The surface in question was a patch of helix and neighbouring loops on the molybdopterin synthase sulfur carrier subunit from an Actinomycetes bacterium. Its helical part mixed aliphatic side chains and prolines with polar groups, including a glutamate. Nearby lay a tyrosine on a strand, and a glycine, a methionine and an arginine in loops.

The target sequence was: MQQVQVHLFAGARATSSDVIEVSPGTLTSVLEQCIAKYPSLSQAIPQCAYLVNGLTCGDMEQEISAGSRVDVLPRFAGGA

The binder was a nanobody of 118 residues, which began as: EVQLVESGGGLVQPGGSLRLSCAASDYISRFFLMGWYRQAPGKGREFVAAILKGGTLVYADSVKGRFTISRDNSKNTVYLQMNSLRAEDTAVYYCAAFRVSSPGKSYWGQGTQVTVSS

In silico complex, binder last:
């Protein structure tokens, strides 16, 4: 069963790995799984922007299919 | 604007218990995460416990088995039950709430002092 790959920018990392693999689900569930694996991300992740397969996603209820890539990026690096 | 107000801090002996409350001025069901962070004098702020929108509970290793986070959506309040308190738990405890929409937003309370001393 393929998973969702979550790619973290360096400032959000709590591990030696840039990638967290989690089960498919809503974007909310994907982020929750990341925090469940690495609780130190609890403050950083909510303040980021998210790309789903390269496209900005603001819909937290969007279903993220198996094999998808989610990028978690610093908001201040790309935004107002 | 969302405001968070902590209460329940105080002075307690080692092995004692305290229950912290965090009352929110908006529906707590709207946040991605609500939780507790603490800061001891001369140290950085550290994560303590959180409850995620989906109901998942997350704890720092140093408090697992001793602290319990819970919420009451009807009262817009999150609780931290702290048992078996130790001197190293002494800190200002902050309630925080986070949204993850665009843009994401964080809200912080003013803090409540917890002191564990004999």
């Amino acid at each position: 069963m393929q998973q969702v790959q979550v790619h973290l920018f360096a400032g959000a990392r709590a591990t030696s790995s840039d990638v967290i693999e989690v089960s498919p689900g809503t974007l909310t569930s994907v982020l929750e799984q990341c925090i469940a694996k690495y609780p130190s991300l609890s403050q950083a992740i909510p303040q980021c922007a998210y790309l789903v397969n390269g496209l900005t996603c603001g819909d937290m209820e969007q279903e993220i299919s198996a094999g998808s890539r989610v990028d978690v990026l610093p908001r201040f690096a790309g935004g107002a | 604007e969302v405001q968070l107000v902590e209460s329940g801090g105080g002075l307690v002996q080692p092995g004692g218990s305290l229950r912290l409350s965090c009352a929110a001025s908006d529906y707590i069901s709207r946040f991605f995460l609500m939780g507790w962070y603490r800061q001891a004098p001369g140290k950085g702020r550290e994560f303590v416990a959180a409850i995620l929108k989906g109901g998942t509970l997350v704890y720092a290793d140093s408090v697992k088995g001793r602290f319990t986070i819970s919420r009451d959506n009807s009262k817009n309040t999150v609780y931290l039950q702290m048992n078996s308190l130790r001197a190293e738990d002494t800190a200002v405890y902050y309630c925080a709430a986070f949204r993850v929409s665009s843009p994401g937003k964080s809200y912080w309370g003013q803090g409540t002092q917890v002191t564990v001393s004999s």

All structures and binding effects described here were inferred by computation, not observed. Residues are numbered sequentially along each chain, without an antibody numbering scheme. In each round a script edited the best design so far, called the incumbent.

Round 1 made T56D in the binder's CDR2, and predicted binding deteriorated. The edit replaced a small, neutral, branched side chain with a carboxylate. Neither the starting design nor the variant could be placed reliably on the target, so no contact accounted for the loss.

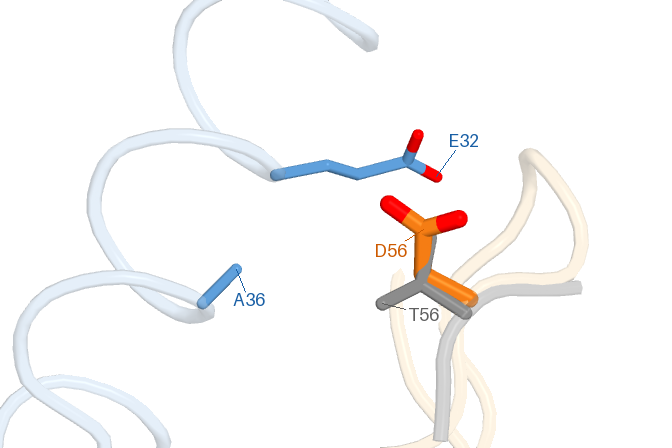
T56D is shown near target E32 and A36, with the old side chain in gray, the new one in orange and target residues in blue. Dashes in these pictures mark polar contacts in a single prediction; the description keeps to bonds found in a majority of the models.

When F32V/F98E/S102T was introduced in round 2, the modelled complex was weaker. The binder gave up aromatic rings in CDR1 and CDR3, and gained a negative charge and a threonine in CDR3. Its placement was uncertain both before and after, and the loss could not be assigned to any one edit.

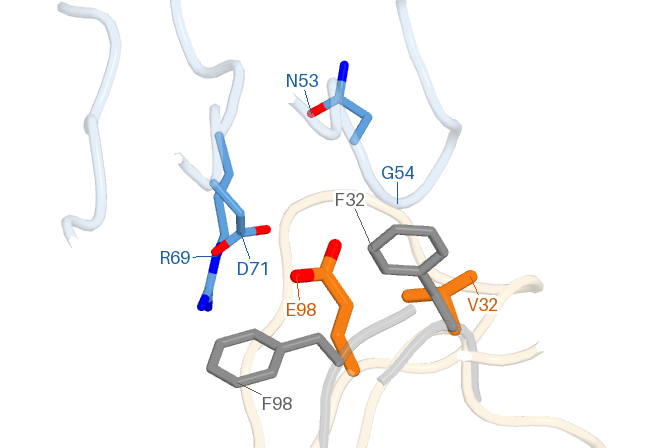
F32V and F98E are shown with target N53, G54, R69 and D71, the old binder laid onto the new pose.

The change in round 3 was G54R/R99A/V100P, and the predicted effect was a looser hold on the target. An arginine replaced a flexible glycine in CDR2, while CDR3 lost an arginine and took on a proline, which restricts the backbone. There were no dependable contacts to explain the result.

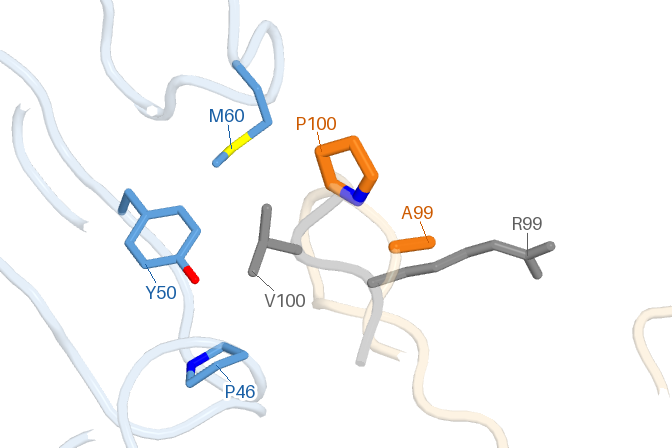
V100P and R99A appear with target P46, Y50 and M60.

With G54N/F98S/P103R in round 4, computed binding went down. All three edits brought in polar side chains, one in CDR2 and two in CDR3, at the expense of a glycine, an aromatic ring and a proline. The binder still had no settled position, so the cause remained open.

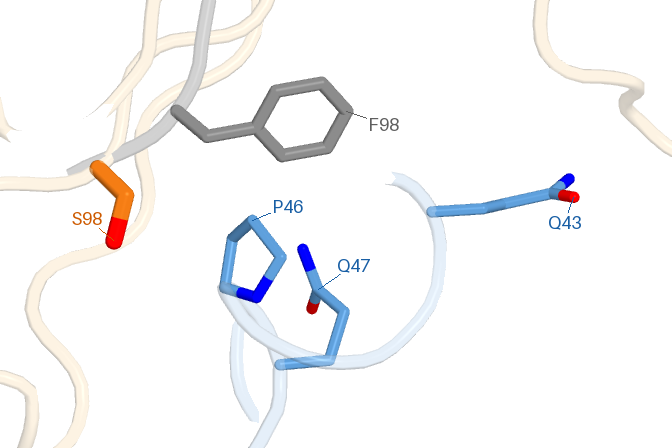
F98S is drawn beside target Q43, P46 and Q47.

Computationally, the binder carrying F32L in round 5 bound less favorably than the incumbent. This lone edit kept the CDR1 position hydrophobic but removed its ring. That suggested the size or shape of phenylalanine mattered, although neither model was certain enough to show what it touched.

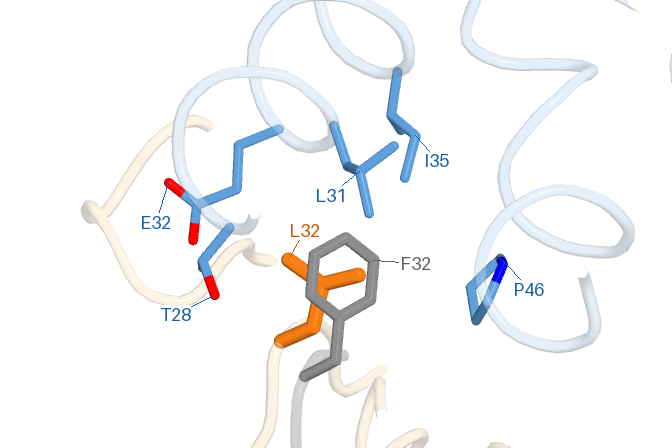
F32L is shown among target T28, L31, E32, I35 and P46.

After F32L/P103Y/G104Q in round 6, predicted binding deteriorated. Larger side chains at two CDR3 positions did not rescue the leucine variant or give it a trustworthy placement, and their own effects could not be separated. The starting design remained the incumbent.

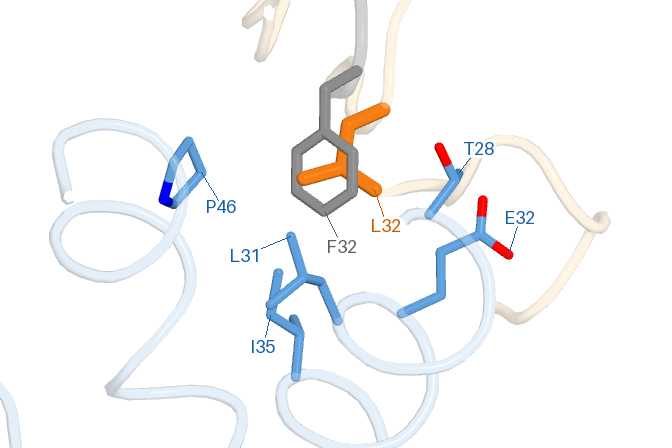
The F32L edit of this round appears with target T28, L31, E32, I35 and P46.

When S101G was introduced into CDR3 in round 7, the predicted complex was far tighter. The binder now took up a well-defined position, with G101 lightly brushing target C48, Y50, M60 and R75. Such faint contacts seemed too little to explain so large a gain. More plausibly, removing the serine side chain relieved crowding, or glycine allowed a backbone turn that let the rest of the binder seat itself. S101G was carried forward.

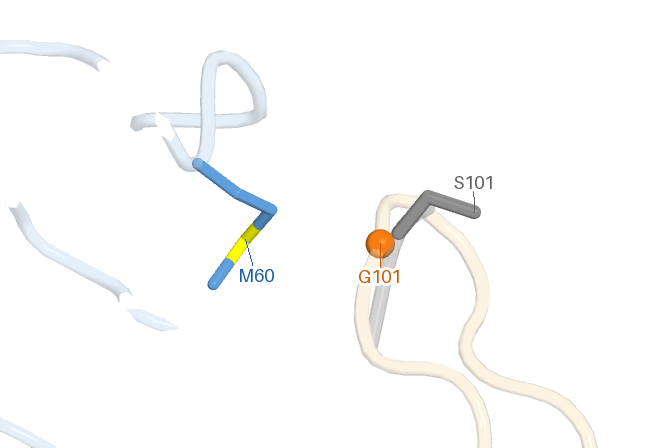
S101G is shown next to target M60.

Round 8 brought S106P in CDR3, and the binder's modelled hold became looser. S106 had only grazed target Q47, whereas the proline packed against it, so the contacts did not explain the loss. Proline removes a backbone NH and limits the shapes a loop can take, which may have cost more than the closer packing returned.

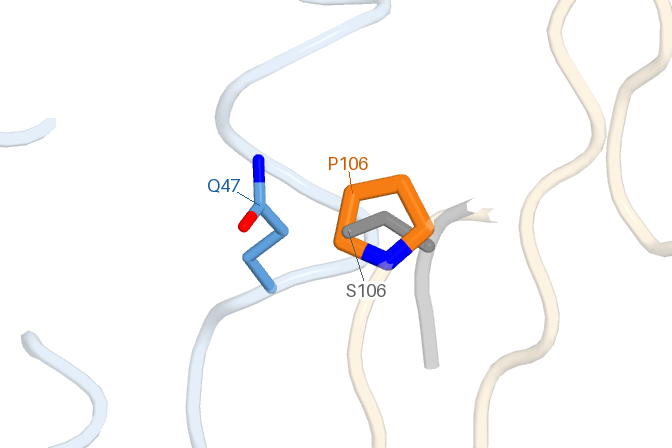
S106P is drawn with target Q47.

With F32Y/T56V/P103T in round 9, predicted binding went down sharply. In the incumbent, binder F32 lay against target T28, L31, E32, I35 and P46, binder T56 skimmed target A36, and binder P103 rested on target R75. The variant could no longer be placed with confidence. A tyrosine hydroxyl may have been hard to accommodate in the largely nonpolar site around F32, but the other two edits could have contributed.

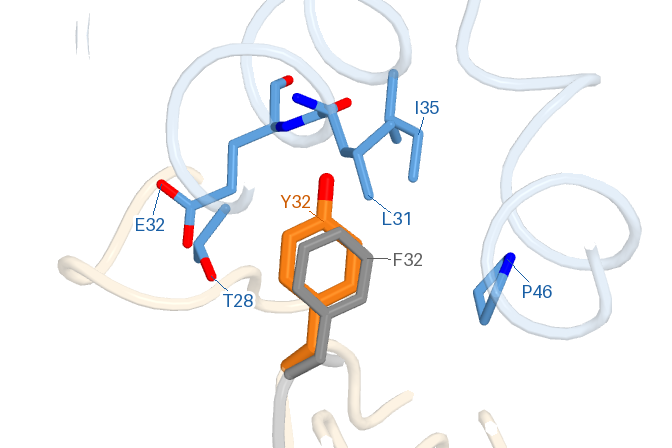
F32Y is shown with target T28, L31, E32, I35 and P46, the variant laid onto the earlier design's pose.

In round 10, the binder carrying G54S in CDR2 was computed to bind more favorably than the incumbent. G54 had made a hydrogen bond from its backbone to target E32. Serine kept that bond and also reached the glutamate through its side chain. A small hydroxyl is a natural donor to a carboxylate, and this added interaction was the likely source of the gain. G54S joined S101G in the incumbent.

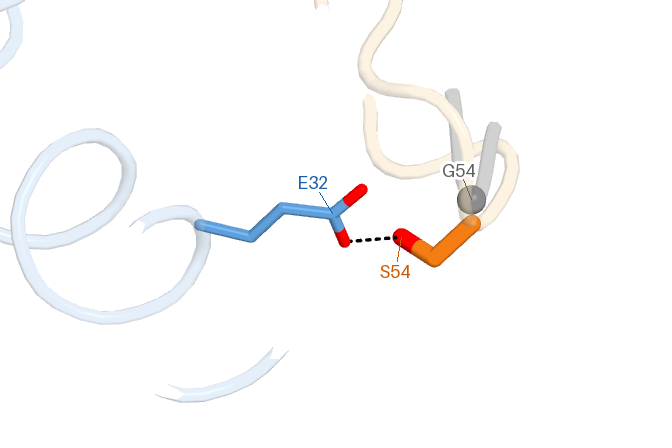
G54S appears beside target E32.

Predicted binding after R99V in round 11 remained comparable. At this CDR3 position, arginine and valine alike made only glancing contact with target P46, which suggested that the long, charged side chain contributed little. Elsewhere, binder framework residue Y37 gained packing against target Q43 without a clear benefit. The edit was not kept.

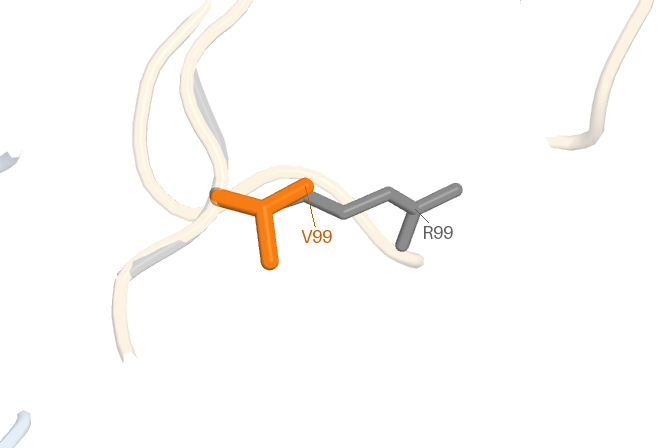
R99V is shown with no target residue close enough to be drawn.

When L52H was introduced in round 12, the modelled complex was far weaker. In CDR2, L52 had packed against target E32, the same glutamate that binder S54 engaged. With histidine there, the binder had no reliable placement. A flat, polar ring was probably a poor substitute for an aliphatic side chain able to lie along the glutamate's methylene groups.

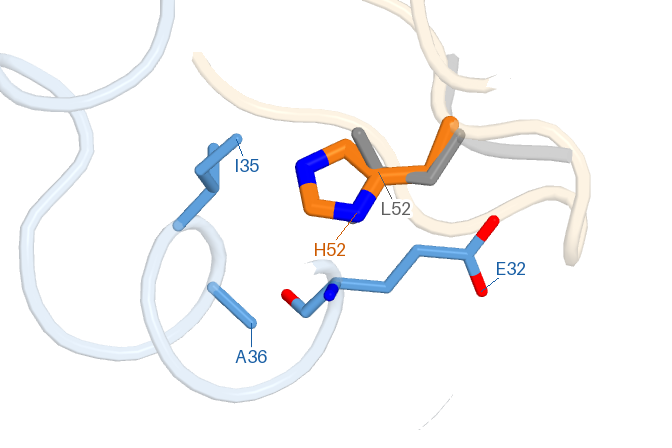
L52H is drawn with target E32, I35 and A36.

The change in round 13 was F32N, and the predicted effect was a much looser hold. The phenylalanine had spanned target T28, L31, E32, I35 and P46, and without it the binding position became uncertain. Asparagine is shorter, and its amide needs hydrogen-bond partners if buried. Together with the earlier F32L result, this pointed to a site that preferred a large, nonpolar ring.

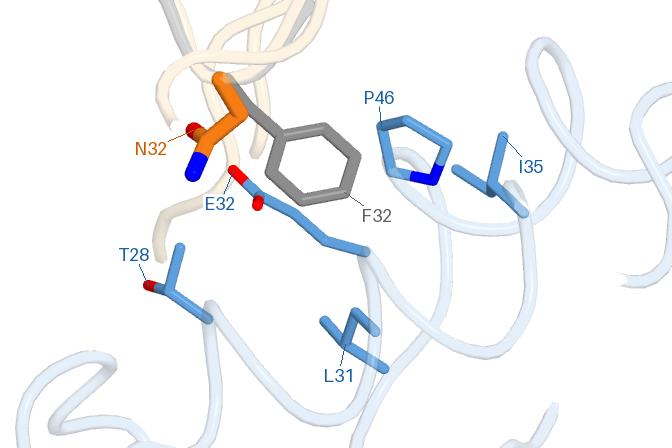
F32N is shown among target T28, L31, E32, I35 and P46, the variant laid onto the earlier design's pose.

With V100A/P103D/G104A in round 14, computed binding went up. In CDR3, A100 preserved the packing that valine had made on target P46 and M60. P103 had leaned on target R75, but D103 made no persistent target contact, so there was no support for the salt bridge that its charge might suggest. Binder position 104 stayed peripheral, brushing target P46 and R75 in place of P46 and Q47.

Other contacts appeared away from the edits. Binder F32 reached target M60, binder Y37 packed on target Q43, and binder S102 formed a backbone-to-backbone hydrogen bond with target G58. The loop may have settled into a better-fitting shape, though no single edit could be credited. All three were carried forward.

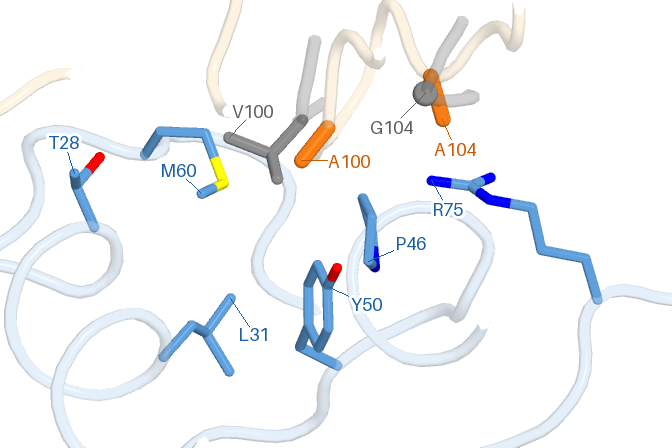
V100A and G104A appear with target T28, L31, P46, Y50, M60 and R75.

Computationally, the binder carrying F32V/L33I/S102T in round 15 bound far less favorably than the incumbent. All three positions had been engaged: F32 across its broad site, L33 against target I35 and S42, and S102 against target G58. The variant lost its defined placement. Removal of the ring was a plausible cause, given the other results at binder position 32. However, each edit also put a branch next to the backbone, and their effects were not separated.

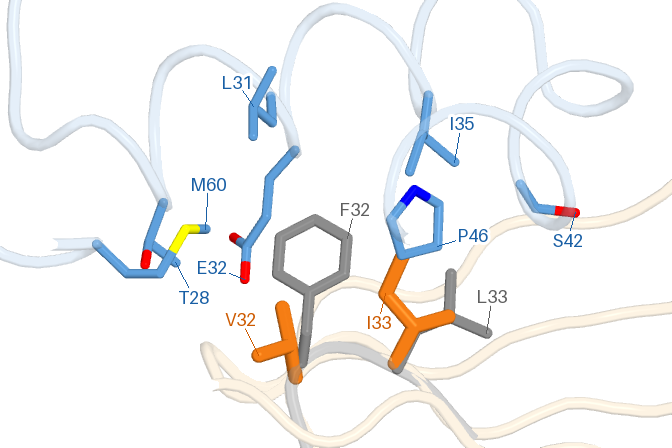
F32V and L33I are shown with target T28, L31, E32, I35, S42, P46 and M60, the variant laid onto the earlier design's pose.

After A104P in round 16, predicted binding remained comparable. Alanine had made slight contact with target P46 and R75, while proline sat more firmly against Q47 and R75. Nearby in CDR3, S102 lost its packing on target G58. The gain and loss may have offset each other, and the incumbent kept A104.

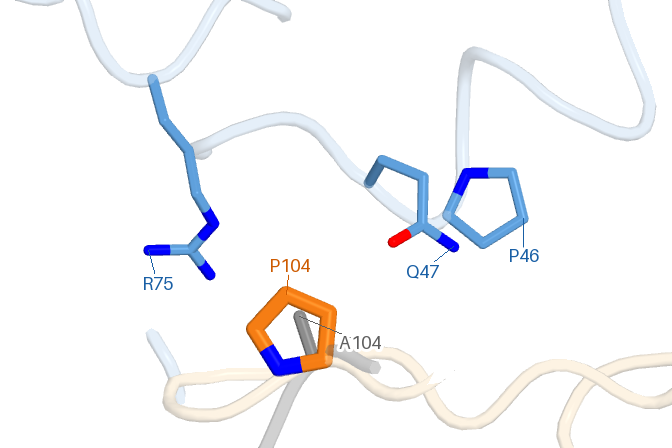
A104P is drawn beside target P46, Q47 and R75.

When S102Y was introduced in round 17, the modelled complex was about as tight as before. Tyrosine retained the backbone hydrogen bond and the packing with target G58, and extended its contact to target D59. A bond between main chains needs no particular side chain, which could explain why so large a replacement was tolerated. The extra surface brought no evident advantage, and S102 stayed.

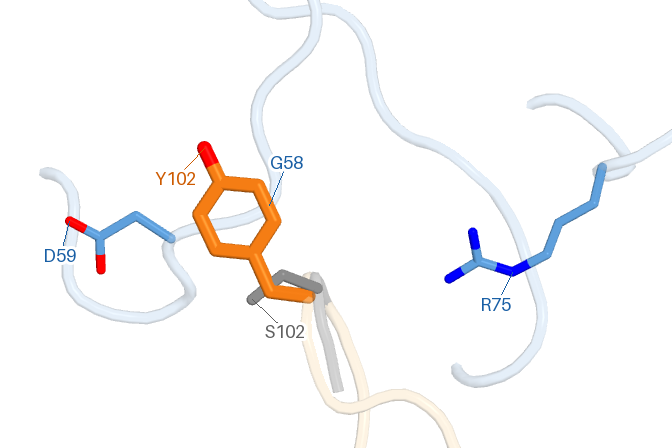
S102Y appears with target G58, D59 and R75.

Round 18 made K105S in CDR3, leaving the predicted hold neither tighter nor looser. Neither lysine nor serine kept up any contact with the target. The length and charge of this side chain therefore seemed to matter little to the interface, and the incumbent was unchanged.

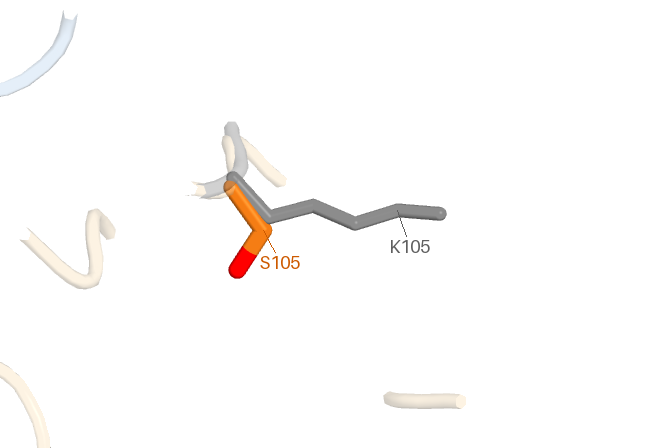
K105S is shown without target residues, none being near enough to draw.

With L33E/L52I/G101Q in round 19, predicted binding fell steeply. Binder L33 had packed on target I35 and S42, and binder L52 on target E32 and I35, while the backbone of binder G101 was by now hydrogen-bonded to target R75. No dependable arrangement emerged for the variant. It introduced a charge at a hydrophobic contact, altered the branching at a second, and restored a side chain where glycine had helped. Any of these could have been responsible, and none was kept.

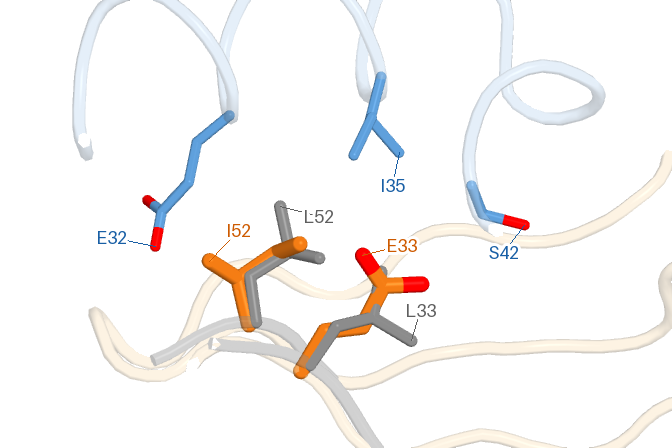
L33E and L52I are shown with target E32, I35 and S42, the variant laid onto the earlier design's pose.

The best design overall was the incumbent from round 14, carrying G54S/V100A/S101G/P103D/G104A. It was predicted to bind far better than the starting design, and its interface was modelled with confidence.

Its sequence was: EVQLVESGGGLVQPGGSLRLSCAASDYISRFFLMGWYRQAPGKGREFVAAILKSGTLVYADSVKGRFTISRDNSKNTVYLQMNSLRAEDTAVYYCAAFRAGSDAKSYWGQGTQVTVSS

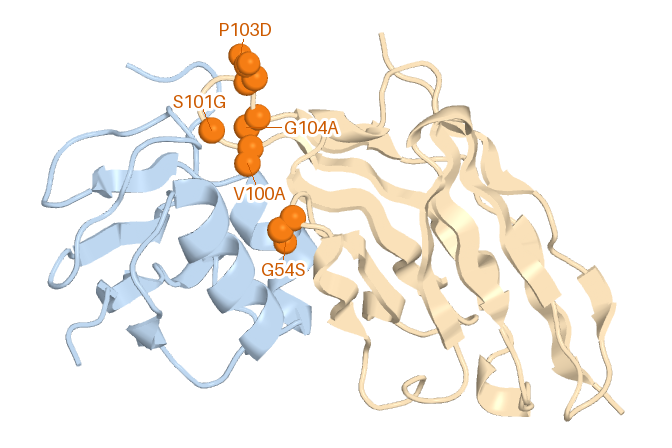
The whole final complex is shown with the target in pale blue, the binder in pale orange and the side chains that differ from the start as orange spheres.

Taken together, the predictions favored a binder that covered the target's helical face with hydrophobic side chains. Binder F32 was central, touching target T28, L31, E32, I35, P46 and M60, and every variant that replaced it fared worse. Binder L33, L52 and V58 gathered around target I35, while binder F98 lay on target Q43 and P46. The framework took part as well, with F47 on target P39 and S42, W108 on target Q43, and Y37 both packing on Q43 and hydrogen-bonding to S42. Binder V58 and these framework residues were never edited, so their roles rested on modelled contacts alone.

At target E32, the predictions favored hydrogen-bond donors from CDR2, supplied by the backbones of K53 and S54 and by the small hydroxyl of S54. In CDR3 they favored glycine at 101, the only single edit to give a large gain, and a loop whose backbone could meet target R75 and G58. Alanine at binder position 100 was enough to pack on target P46 and M60, though it was tested only together with D103 and A104. Binder positions 99, 102, 104 and 105 each accepted a substitution with little predicted effect.

The predictions argued against smaller or more polar side chains at binder position 32, histidine at 52, proline at 106 and, on the evidence of serine and less clearly glutamine, a side chain at 101. Extra packing at the edge of the site, on target Q47 or D59, did not improve predicted binding. The favored binder kept its phenylalanine and leucines on the helices, offered a hydroxyl to the target's glutamate, and approached the target's loops with the backbone of CDR3.